# An antibody Fv against a helix-turn-helix protein

The target is a helix-turn-helix domain-containing protein from Bacilli. Its site is mostly helical, with a polar, charged stretch beside a hydrophobic patch. Every structure here is computed, and every outcome is a prediction rather than a measurement.

Target sequence: MTVNVPIEFNQEIIEELVQLTKQRIEEEESKQSKAKELPPYPTRKQLKQQLKIGDTRLNNWIDHGLKVIPFGKETRFDREDVKQFLDSLKI

Starting Fv: VH: QVQLVQSGAEVKKPGSSVKVSCKASGGTSNNITISWVRQAPGQGLEYLGWINPGQDYTKYNEKFKGRVTITADKSTSTAYMELSSLRSEDTAVYYCARGRADYSGPIILQYWGQGTMVTVSS VL: DVVMTQSPLSLPVTLGQPASISCRSSQSLLDDEGDTYLYWFQQRPGQSPRRLIYKASERASGVPDRFSGSGSGTDFTLKISRVEAEDVGVYYCMQGYEAPYTFGQGTKLEIK

Here is the predicted structure of the unmutated complex.
């Protein structure tokens, strides 16, 4: 025996859905905002993407004093060292 | 104006070492790079390496690794290049040159010292 | 190492005439951002080298506009529109793309 129940949305249910949607949007915006920051120890790829530079530019910075962290088979950076290096280029 | 004054000419015997100084005066700068370049008599230019004292960073031409040491004394604004195990083919004029790192690529070899003749002979 | 090859190695020129020096690199000097790491230096007799051109075509401060650089990739040219007596010396190209930075062999410019 199957009973069909019509689905109706009242004011309270609509307001609740709006609040839940708002919370989801705020959570996604917070995750995206945090994802746009460099992590504390970015990779070459992360650094290149965030700063919009290629390998040659990054290699030149390394060759002129940007500190690196040997991290097994990959190179990592300290985000504070990156900031200090770039700050030292200001005139 | 930026000025680079190098130490005087030297005559050395094979197997010994030489240390050339380069004192910078004038100008203000962040992220200074001091390069060392040599020129054998009648020959072209050859890069030895450079130092960025503010970043505590030194880069060498692998051809000279193990024989060249580049250092700096920030308190006197003086860079040094020491070449060990000297041979007759190391006879050359040794130049220092100043530049700086930059966002779009290094500004290198902008100001040059007067050169220091090093003669290696028995 | 990147090899830099200049031609000619000796360039006699009549005063007031143009001069042209070629430089070729063993690999492209162009980065992803569009910058080209080629430099030109002048060394007058008995003097230290002097930077003339950076980034293939940019004149350094104090360099007369009769000097111009051009080219991209692997082929580069330094031109002097009208040679003057003080232009006598040896001209070097250099790549700043990949350490160790390397120079061409030099081109000796002389007045006929």
């Amino acid at each position: 025996m199957t009973v069909n129940v019509p689905i109706e949305f009242n004011q309270e249910i609509i307001e609740e859905l709006v609040q839940l949607t708002k919370q989801r949007i705020e959570e996604e915006e917070s995750k995206q905002s945090k994802a746009k920051e460099l992590p504390p120890y970015p990779t070459r790829k992360q650094l290149k993407q965030q700063l919009k530079i290629g390998d040659t530019r990054l290699n030149n910075w390394i060759d002129h004093g940007l500190k690196v962290i040997p991290f097994g088979k990959e190179t990592r950076f300290d985000r504070e060292d990156v900031k200090q290096f770039l700050d030292s280029l200001k005139i | 104006q930026v000025q680079l004054v190098q130490s005087g000419a030297e005559v050395k015997k094979p197997g010994s070492s030489v240390k050339v100084s380069c004192k910078a005066s004038g100008g203000t700068s962040n992220n200074i790079t001091i390069s060392w370049v040599r020129q054998a008599p009648g020959q072209g230019l050859e890069y030895l390496g450079w130092i960025n004292p503010g970043q505590d960073y030194t880069k060498y031409n692998e051809k000279f690794k193990g024989r060249v040491t580049i250092t700096a004394d920030k308190s006197t604004s003086t860079a040094y290049m020491e070449l060990s195990s000297l041979r007759s083919e190391d006879t050359a004029v040794y130049y220092c040159a100043r530049g700086r790192a930059d966002y779009s690529g290094p500004i290198i070899l902008q100001y040059w010292g007067q050169g220091t003749m090093v003669t290696v002979s028995s | 190492d990147v090899v830099m090859t200049q031609s000619p190695l000796s360039l006699p020129v009549t005063l007031g005439q143009p001069a042209s020096i070629s430089c070729r690199s063993s690999q492209s000097l162009l980065d992803d951002e569009g910058d080209t790491y080629l430099y030109w230096f002048q060394q007058r007799p008995g003097q230290s080298p002097r930077r003339l051109i950076y980034k293939a075509s940019e004149r350094a401060s104090g360099v007369p506009d009769r000097f111009s650089g051009s080219g991209s990739g692997t082929d580069f040219t330094l031109k002097i529109s009208r040679v003057e007596a003080e232009d006598v010396g040896v001209y070097y190209c250099m790549q700043g793309y990949e350490a160790p930075y390397t120079f061409g062999q030099g081109t000796k410019l002389e007045i006929k």

Numbering runs sequentially along each chain, not by an antibody scheme. Initially, the heavy chain covers target D63 to G65 and the helix bearing F85 and L89, while the light chain mainly meets target I53 to R57.

## Round 1: heavy-chain Q55A, light-chain Y37F

Together, Q55A and Y37F leave the ranking essentially unchanged. Heavy-chain Q55 hydrogen-bonds to target K67 and S88 and touches G65 and F85; alanine retains only F85. Light-chain F37 rests against target T56, which the tyrosine only grazed. The lost bonds may be minor or offset. The starting Fv remains the working design.

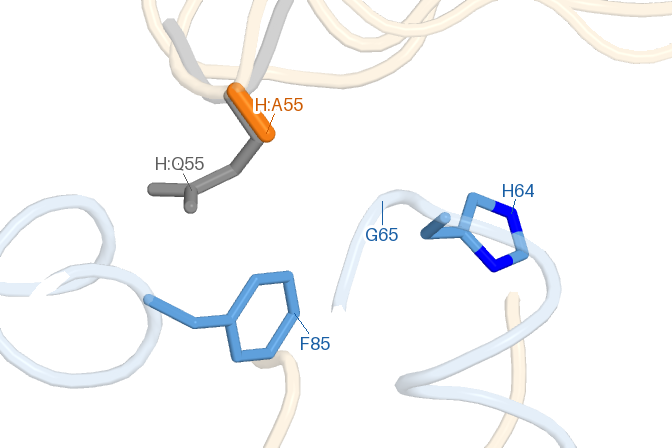
Heavy-chain Q55A is shown with the old side chain gray, the new one orange, and target H64, G65 and F85 blue. In every panel, a dashed line is a polar contact in that particular model; the description keeps to bonds found in a majority of the models.

## Round 2: heavy-chain P106Q, light-chain E33F

The variant with P106Q and E33F ranks about level and is set aside. Heavy-chain Q106 gives up proline's contacts with target N60 and H64. Light-chain F33 lies along target K52 to G54, but cannot make glutamate's hydrogen bond to the G54 backbone. New packing may balance these losses.

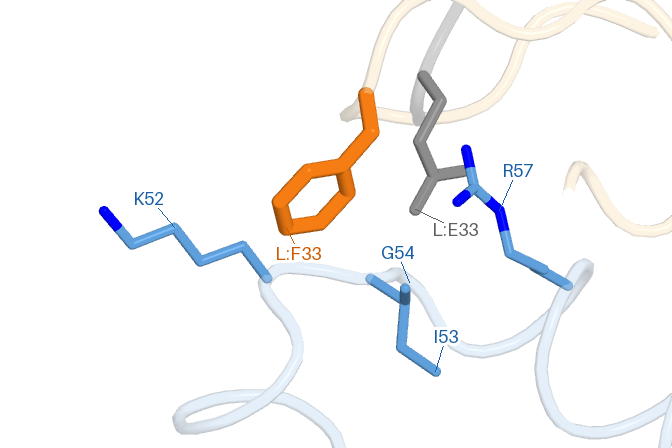
Light-chain E33F is shown with target K52, I53, G54 and R57.

## Round 3: heavy-chain Q55R and A101L

With Q55R and A101L, the Fv is predicted to bind more tightly. Heavy-chain R55 lacks glutamine's hydrogen bond to target S88, but its longer, cationic side chain forms a salt bridge with target D81 and bonds to the G65 backbone. Heavy-chain L101 packs against target H64, F85 and L89, which alanine scarcely reached. Charge pairing, hydrophobic burial or both could explain the gain. Both substitutions enter the working design.

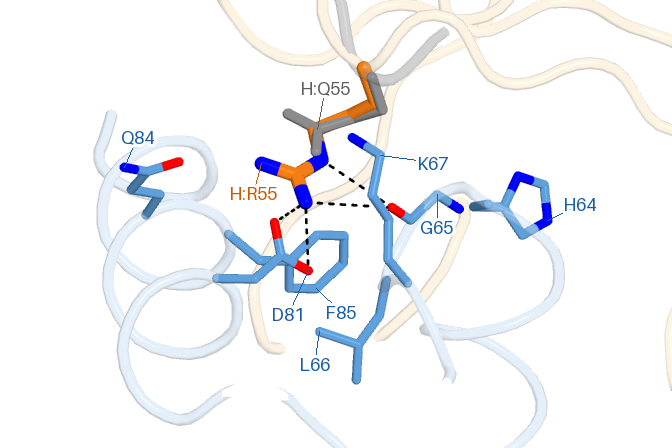
Heavy-chain Q55R is shown with target G65, K67, D81 and F85.

## Round 4: heavy-chain D102E

D102E has no clear effect on predicted binding and is not kept. Either acid only brushes target L89, so the extra methylene apparently finds little to engage.

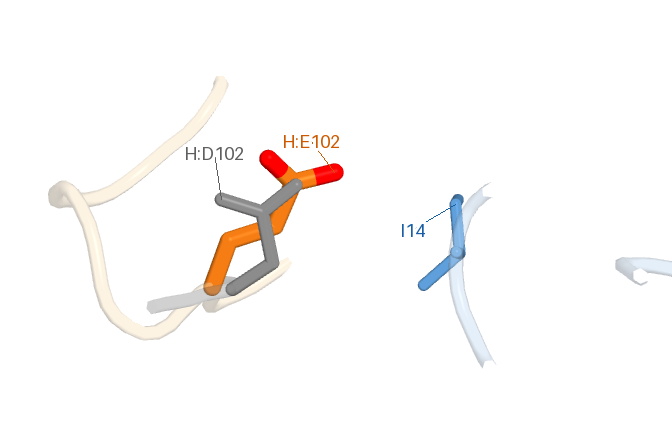
Heavy-chain D102E is shown with target I14.

## Round 5: heavy-chain N30D, light-chain D32H

N30D with D32H performs much like the working design, which stands. Heavy-chain D30 makes no lasting contact. Light-chain H32 removes a negative charge near target D55, but loses a bond to that residue's backbone. The bridge from heavy-chain R55 to target D81 also disappears, suggesting that it is not indispensable.

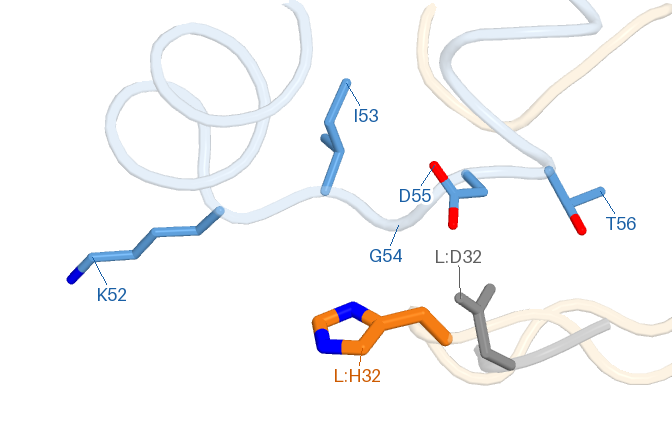
Light-chain D32H is shown with target I53, G54 and D55.

## Round 6: light-chain E33H

E33H leaves the ranking about where it was and is dropped. Histidine preserves the hydrogen bond to the target G54 backbone and touches I53, while giving up the salt bridge to target R57. A negative charge seems optional here.

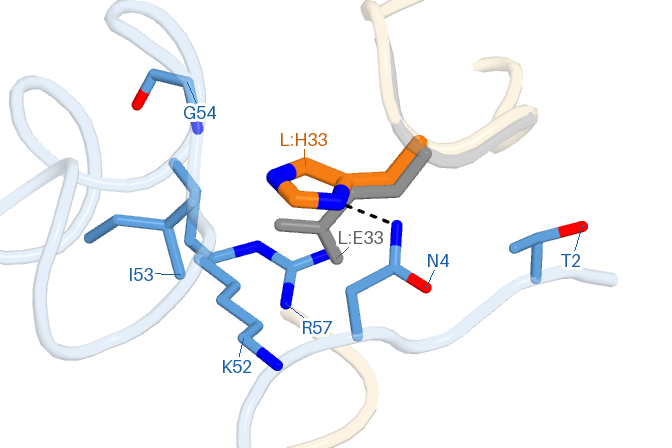
Light-chain E33H is shown with target I53, G54 and R57.

## Round 7: heavy-chain N31H

N31H is roughly neutral in silico and is not adopted. Asparagine touches target S88; histidine hydrogen-bonds to it and also reaches F85 and L89. Meanwhile heavy-chain W50 and P106 lose contact with target H64, perhaps cancelling the benefit.

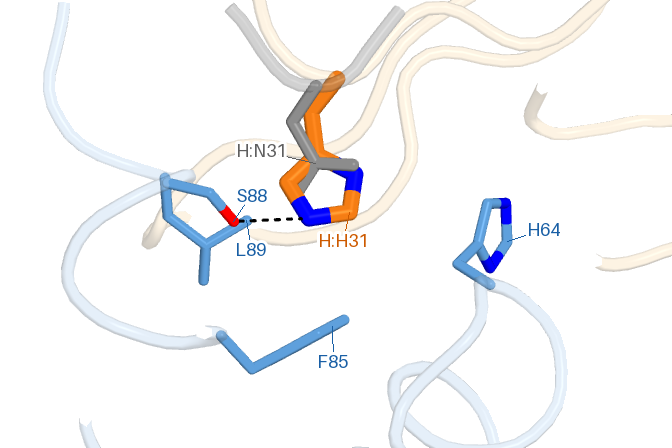
Heavy-chain N31H is shown with target F85, S88 and L89.

## Round 8: light-chain D32Q and D35W

The combination of D32Q and D35W outperforms the working design in silico. Light-chain Q32 hydrogen-bonds to the backbone of target G54 instead of D55, and no longer sets an acid beside that aspartate. Light-chain W35, like its predecessor, only skims target R57, although light-chain Y37 gains a hydrogen bond to that arginine. Relieved repulsion or a resettled loop may contribute, but neither substitution can be credited alone. Both are carried forward.

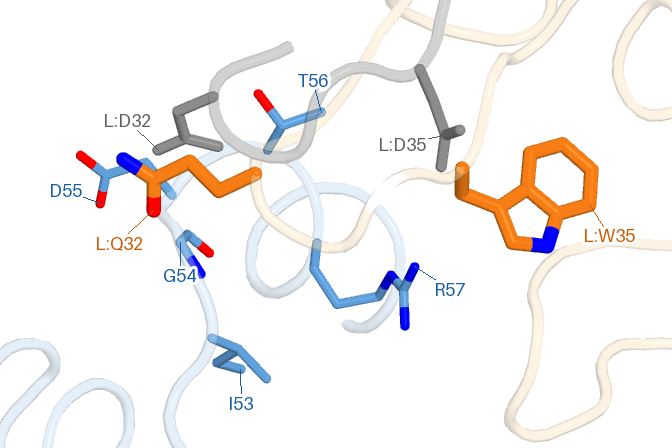
Light-chain D32Q and D35W are shown with target G54, D55 and R57.

## Round 9: heavy-chain Y103L, light-chain A99K

Y103L with A99K is predicted to weaken binding greatly, and the pair is rejected. Heavy-chain Y103 lies against target W61 and L89 and bonds through its backbone to R57; leucine keeps only L89. Light-chain K99 forms a salt bridge with target D63, but heavy-chain K59 loses its own. The variant seems to sacrifice aromatic packing while merely exchanging one charge pair for another.

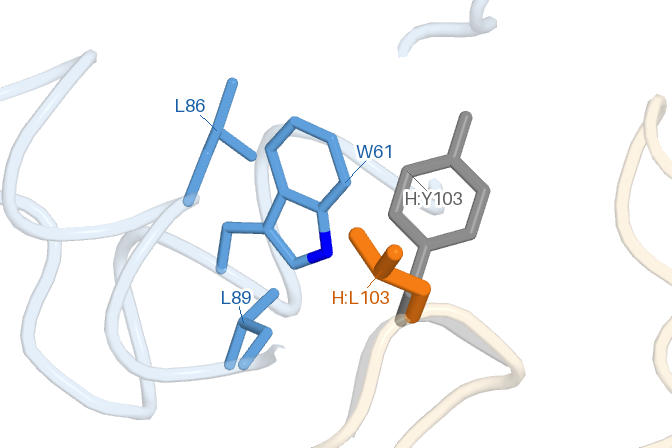
Heavy-chain Y103L is shown with target W61, L86 and L89.

## Round 10: heavy-chain N52F

N52F is predicted to strengthen binding and joins the working design. Asparagine's hydrogen bond to the target H64 backbone gives way to a ring lying against H64 and S88. The pose shifts: heavy-chain N31 moves from target S88 to L89, and light-chain D31 loses its salt bridge with target R57. This substitution stands alone, so the gain is its own, plausibly because covering this surface is worth more than the polar bond.

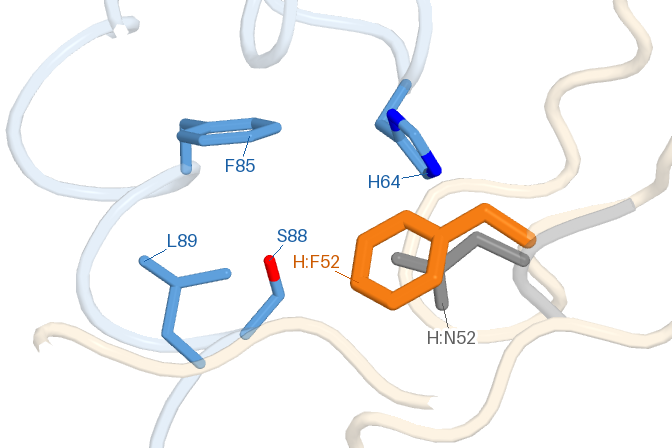
Heavy-chain N52F is shown with target H64, F85, S88 and L89.

## Round 11: light-chain Q32D

The reversion Q32D ranks about the same, so glutamine stays. Aspartate again sits near the like charge of target D55, but gains a possibly compensating salt bridge with target K48. In this background, glutamine has no evident advantage, which cautions against crediting it for round 8.

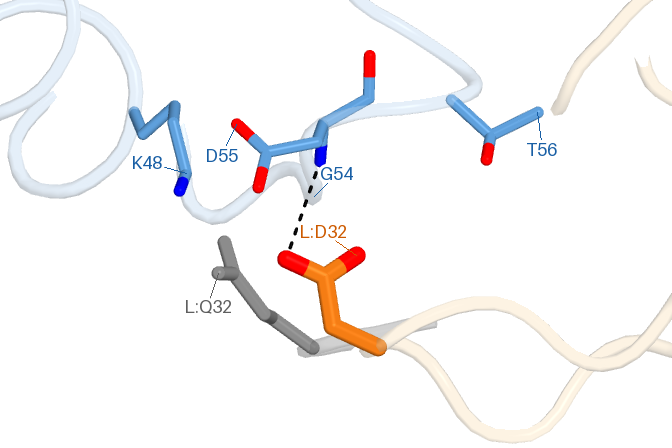
Light-chain Q32D is shown with target K48, G54 and D55.

## Round 12: heavy-chain F52L and R55L

With F52L and R55L, the Fv ranks far worse, and neither is retained. The pair removes the ring against target H64 and S88 and the charge paired with target D81. No reliable pose emerges, so the leucines' contacts are unknown and the loss cannot be apportioned.

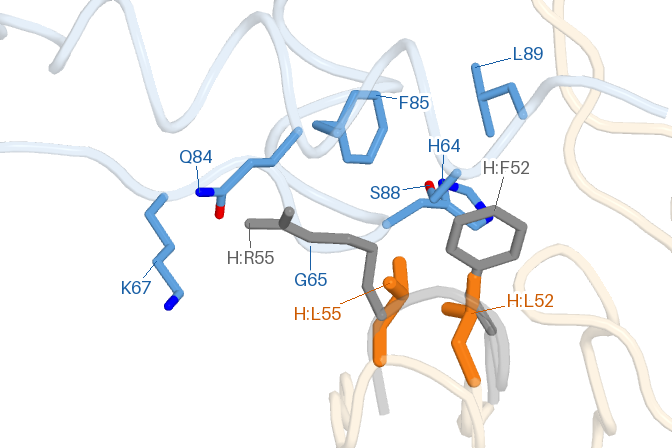
Heavy-chain F52L and R55L are shown with target H64, G65, F85 and S88.

## Round 13: light-chain Y97F

Predicted binding holds steady with Y97F, which is not taken up. Although the pose shifts, either ring rests on target T56, suggesting that the hydroxyl adds little.

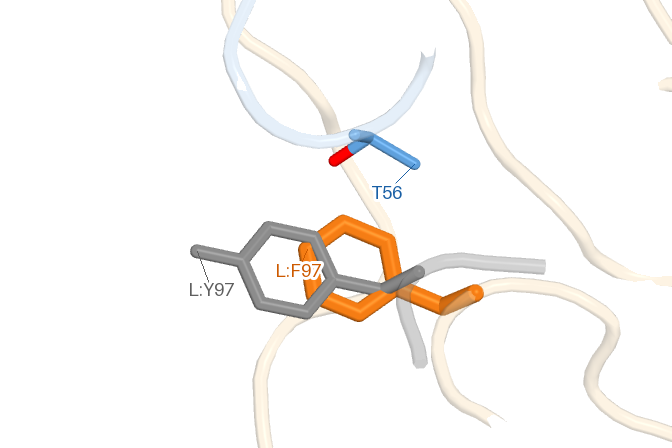
Light-chain Y97F is shown with target T56.

## Round 14: heavy-chain R55K and I107N

R55K with I107N underperforms by a wide margin in silico and is discarded. Heavy-chain K55 still touches target F85 and S88, but makes neither the D81 salt bridge nor the G65 backbone bond. Arginine's reach and multiple hydrogen-bond donors may matter beyond its charge. Neither residue at heavy-chain position 107 contacts the target consistently, though the polar replacement could disturb its loop.

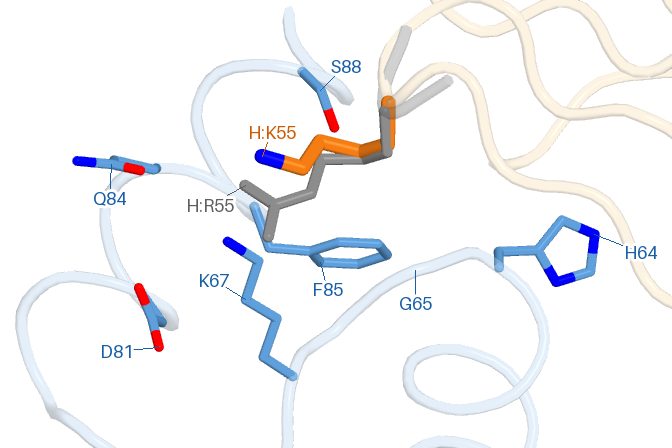
Heavy-chain R55K is shown with target G65, D81, F85 and S88.

## Round 15: heavy-chain N31Y, light-chain Q32R

The Fv bearing N31Y and Q32R is predicted to bind far more weakly, so the working design stands. Heavy-chain Y31 spreads over target L89 to I91, whereas light-chain R32 loses glutamine's hold on target G54 and D55. The pose shifts, bringing heavy-chain R100 near target R24. Lost hydrogen bonds and this repulsion could both contribute.

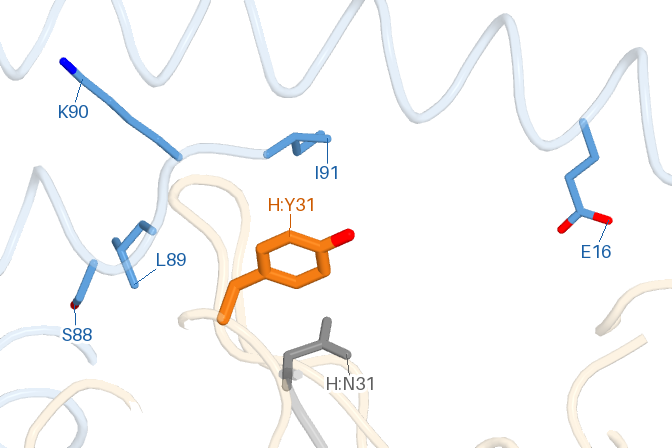
Heavy-chain N31Y is shown with target S88, L89, K90 and I91.

## Round 16: light-chain Y54S

Y54S makes no appreciable difference to the ranking and is left out. Neither side chain at this framework position steadily engages the target.

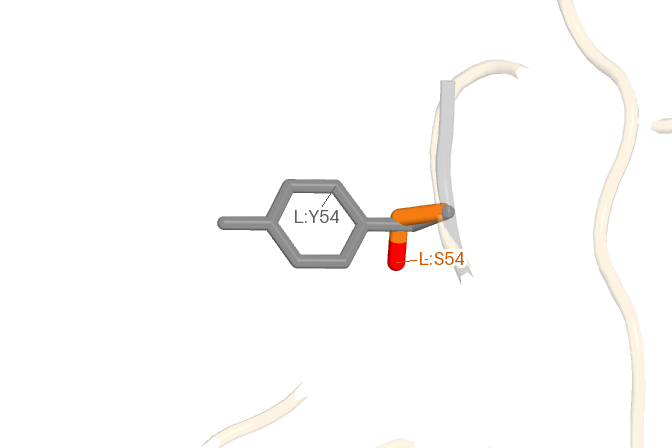
Light-chain Y54S is shown with no target residue close enough to draw.

## The resulting design

The best design carries heavy-chain N52F, Q55R and A101L with light-chain D32Q and D35W. It ranks far better than the start, and its interface is predicted with moderate confidence.

Final Fv: VH: QVQLVQSGAEVKKPGSSVKVSCKASGGTSNNITISWVRQAPGQGLEYLGWIFPGRDYTKYNEKFKGRVTITADKSTSTAYMELSSLRSEDTAVYYCARGRLDYSGPIILQYWGQGTMVTVSS VL: DVVMTQSPLSLPVTLGQPASISCRSSQSLLDQEGWTYLYWFQQRPGQSPRRLIYKASERASGVPDRFSGSGSGTDFTLKISRVEAEDVGVYYCMQGYEAPYTFGQGTKLEIK

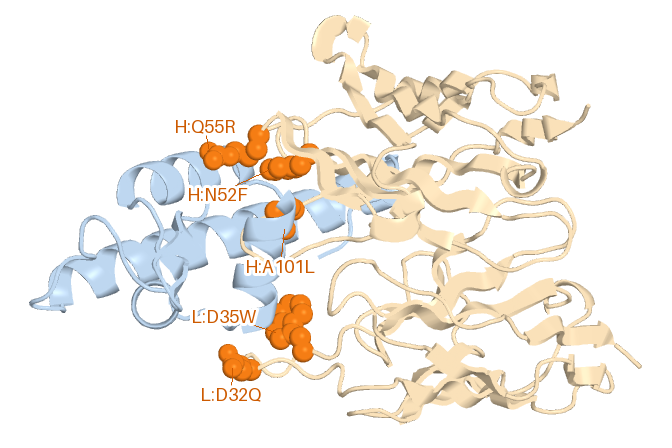
The final complex is shown with the target pale blue, the binder pale orange and the substituted side chains as orange spheres.

## What this target wants

The predictions favor a heavy chain that covers target H64 and the F85 to L89 surface with bulky side chains. The clearest evidence supports heavy-chain F52. Paired substitutions also point to heavy-chain L101 and Y103 on the hydrophobic patch, and heavy-chain R55 reaching target G65 and D81. Heavy-chain W50, Y57 and K59 surround target D63, though none is varied.

The light chain appears more tolerant. Its position 32 accepts glutamine, aspartate or histidine, position 33 needs no charge, and position 97 takes tyrosine or phenylalanine.

The predictions disfavor leucines at heavy-chain positions 52 and 55 together, heavy-chain R55K with I107N, heavy-chain Y103L with light-chain A99K, and heavy-chain N31Y with light-chain Q32R. These warnings apply to pairs, but they suggest preserving the aromatic packing and the arginine, and not assuming that an added positive charge near a target acid will help.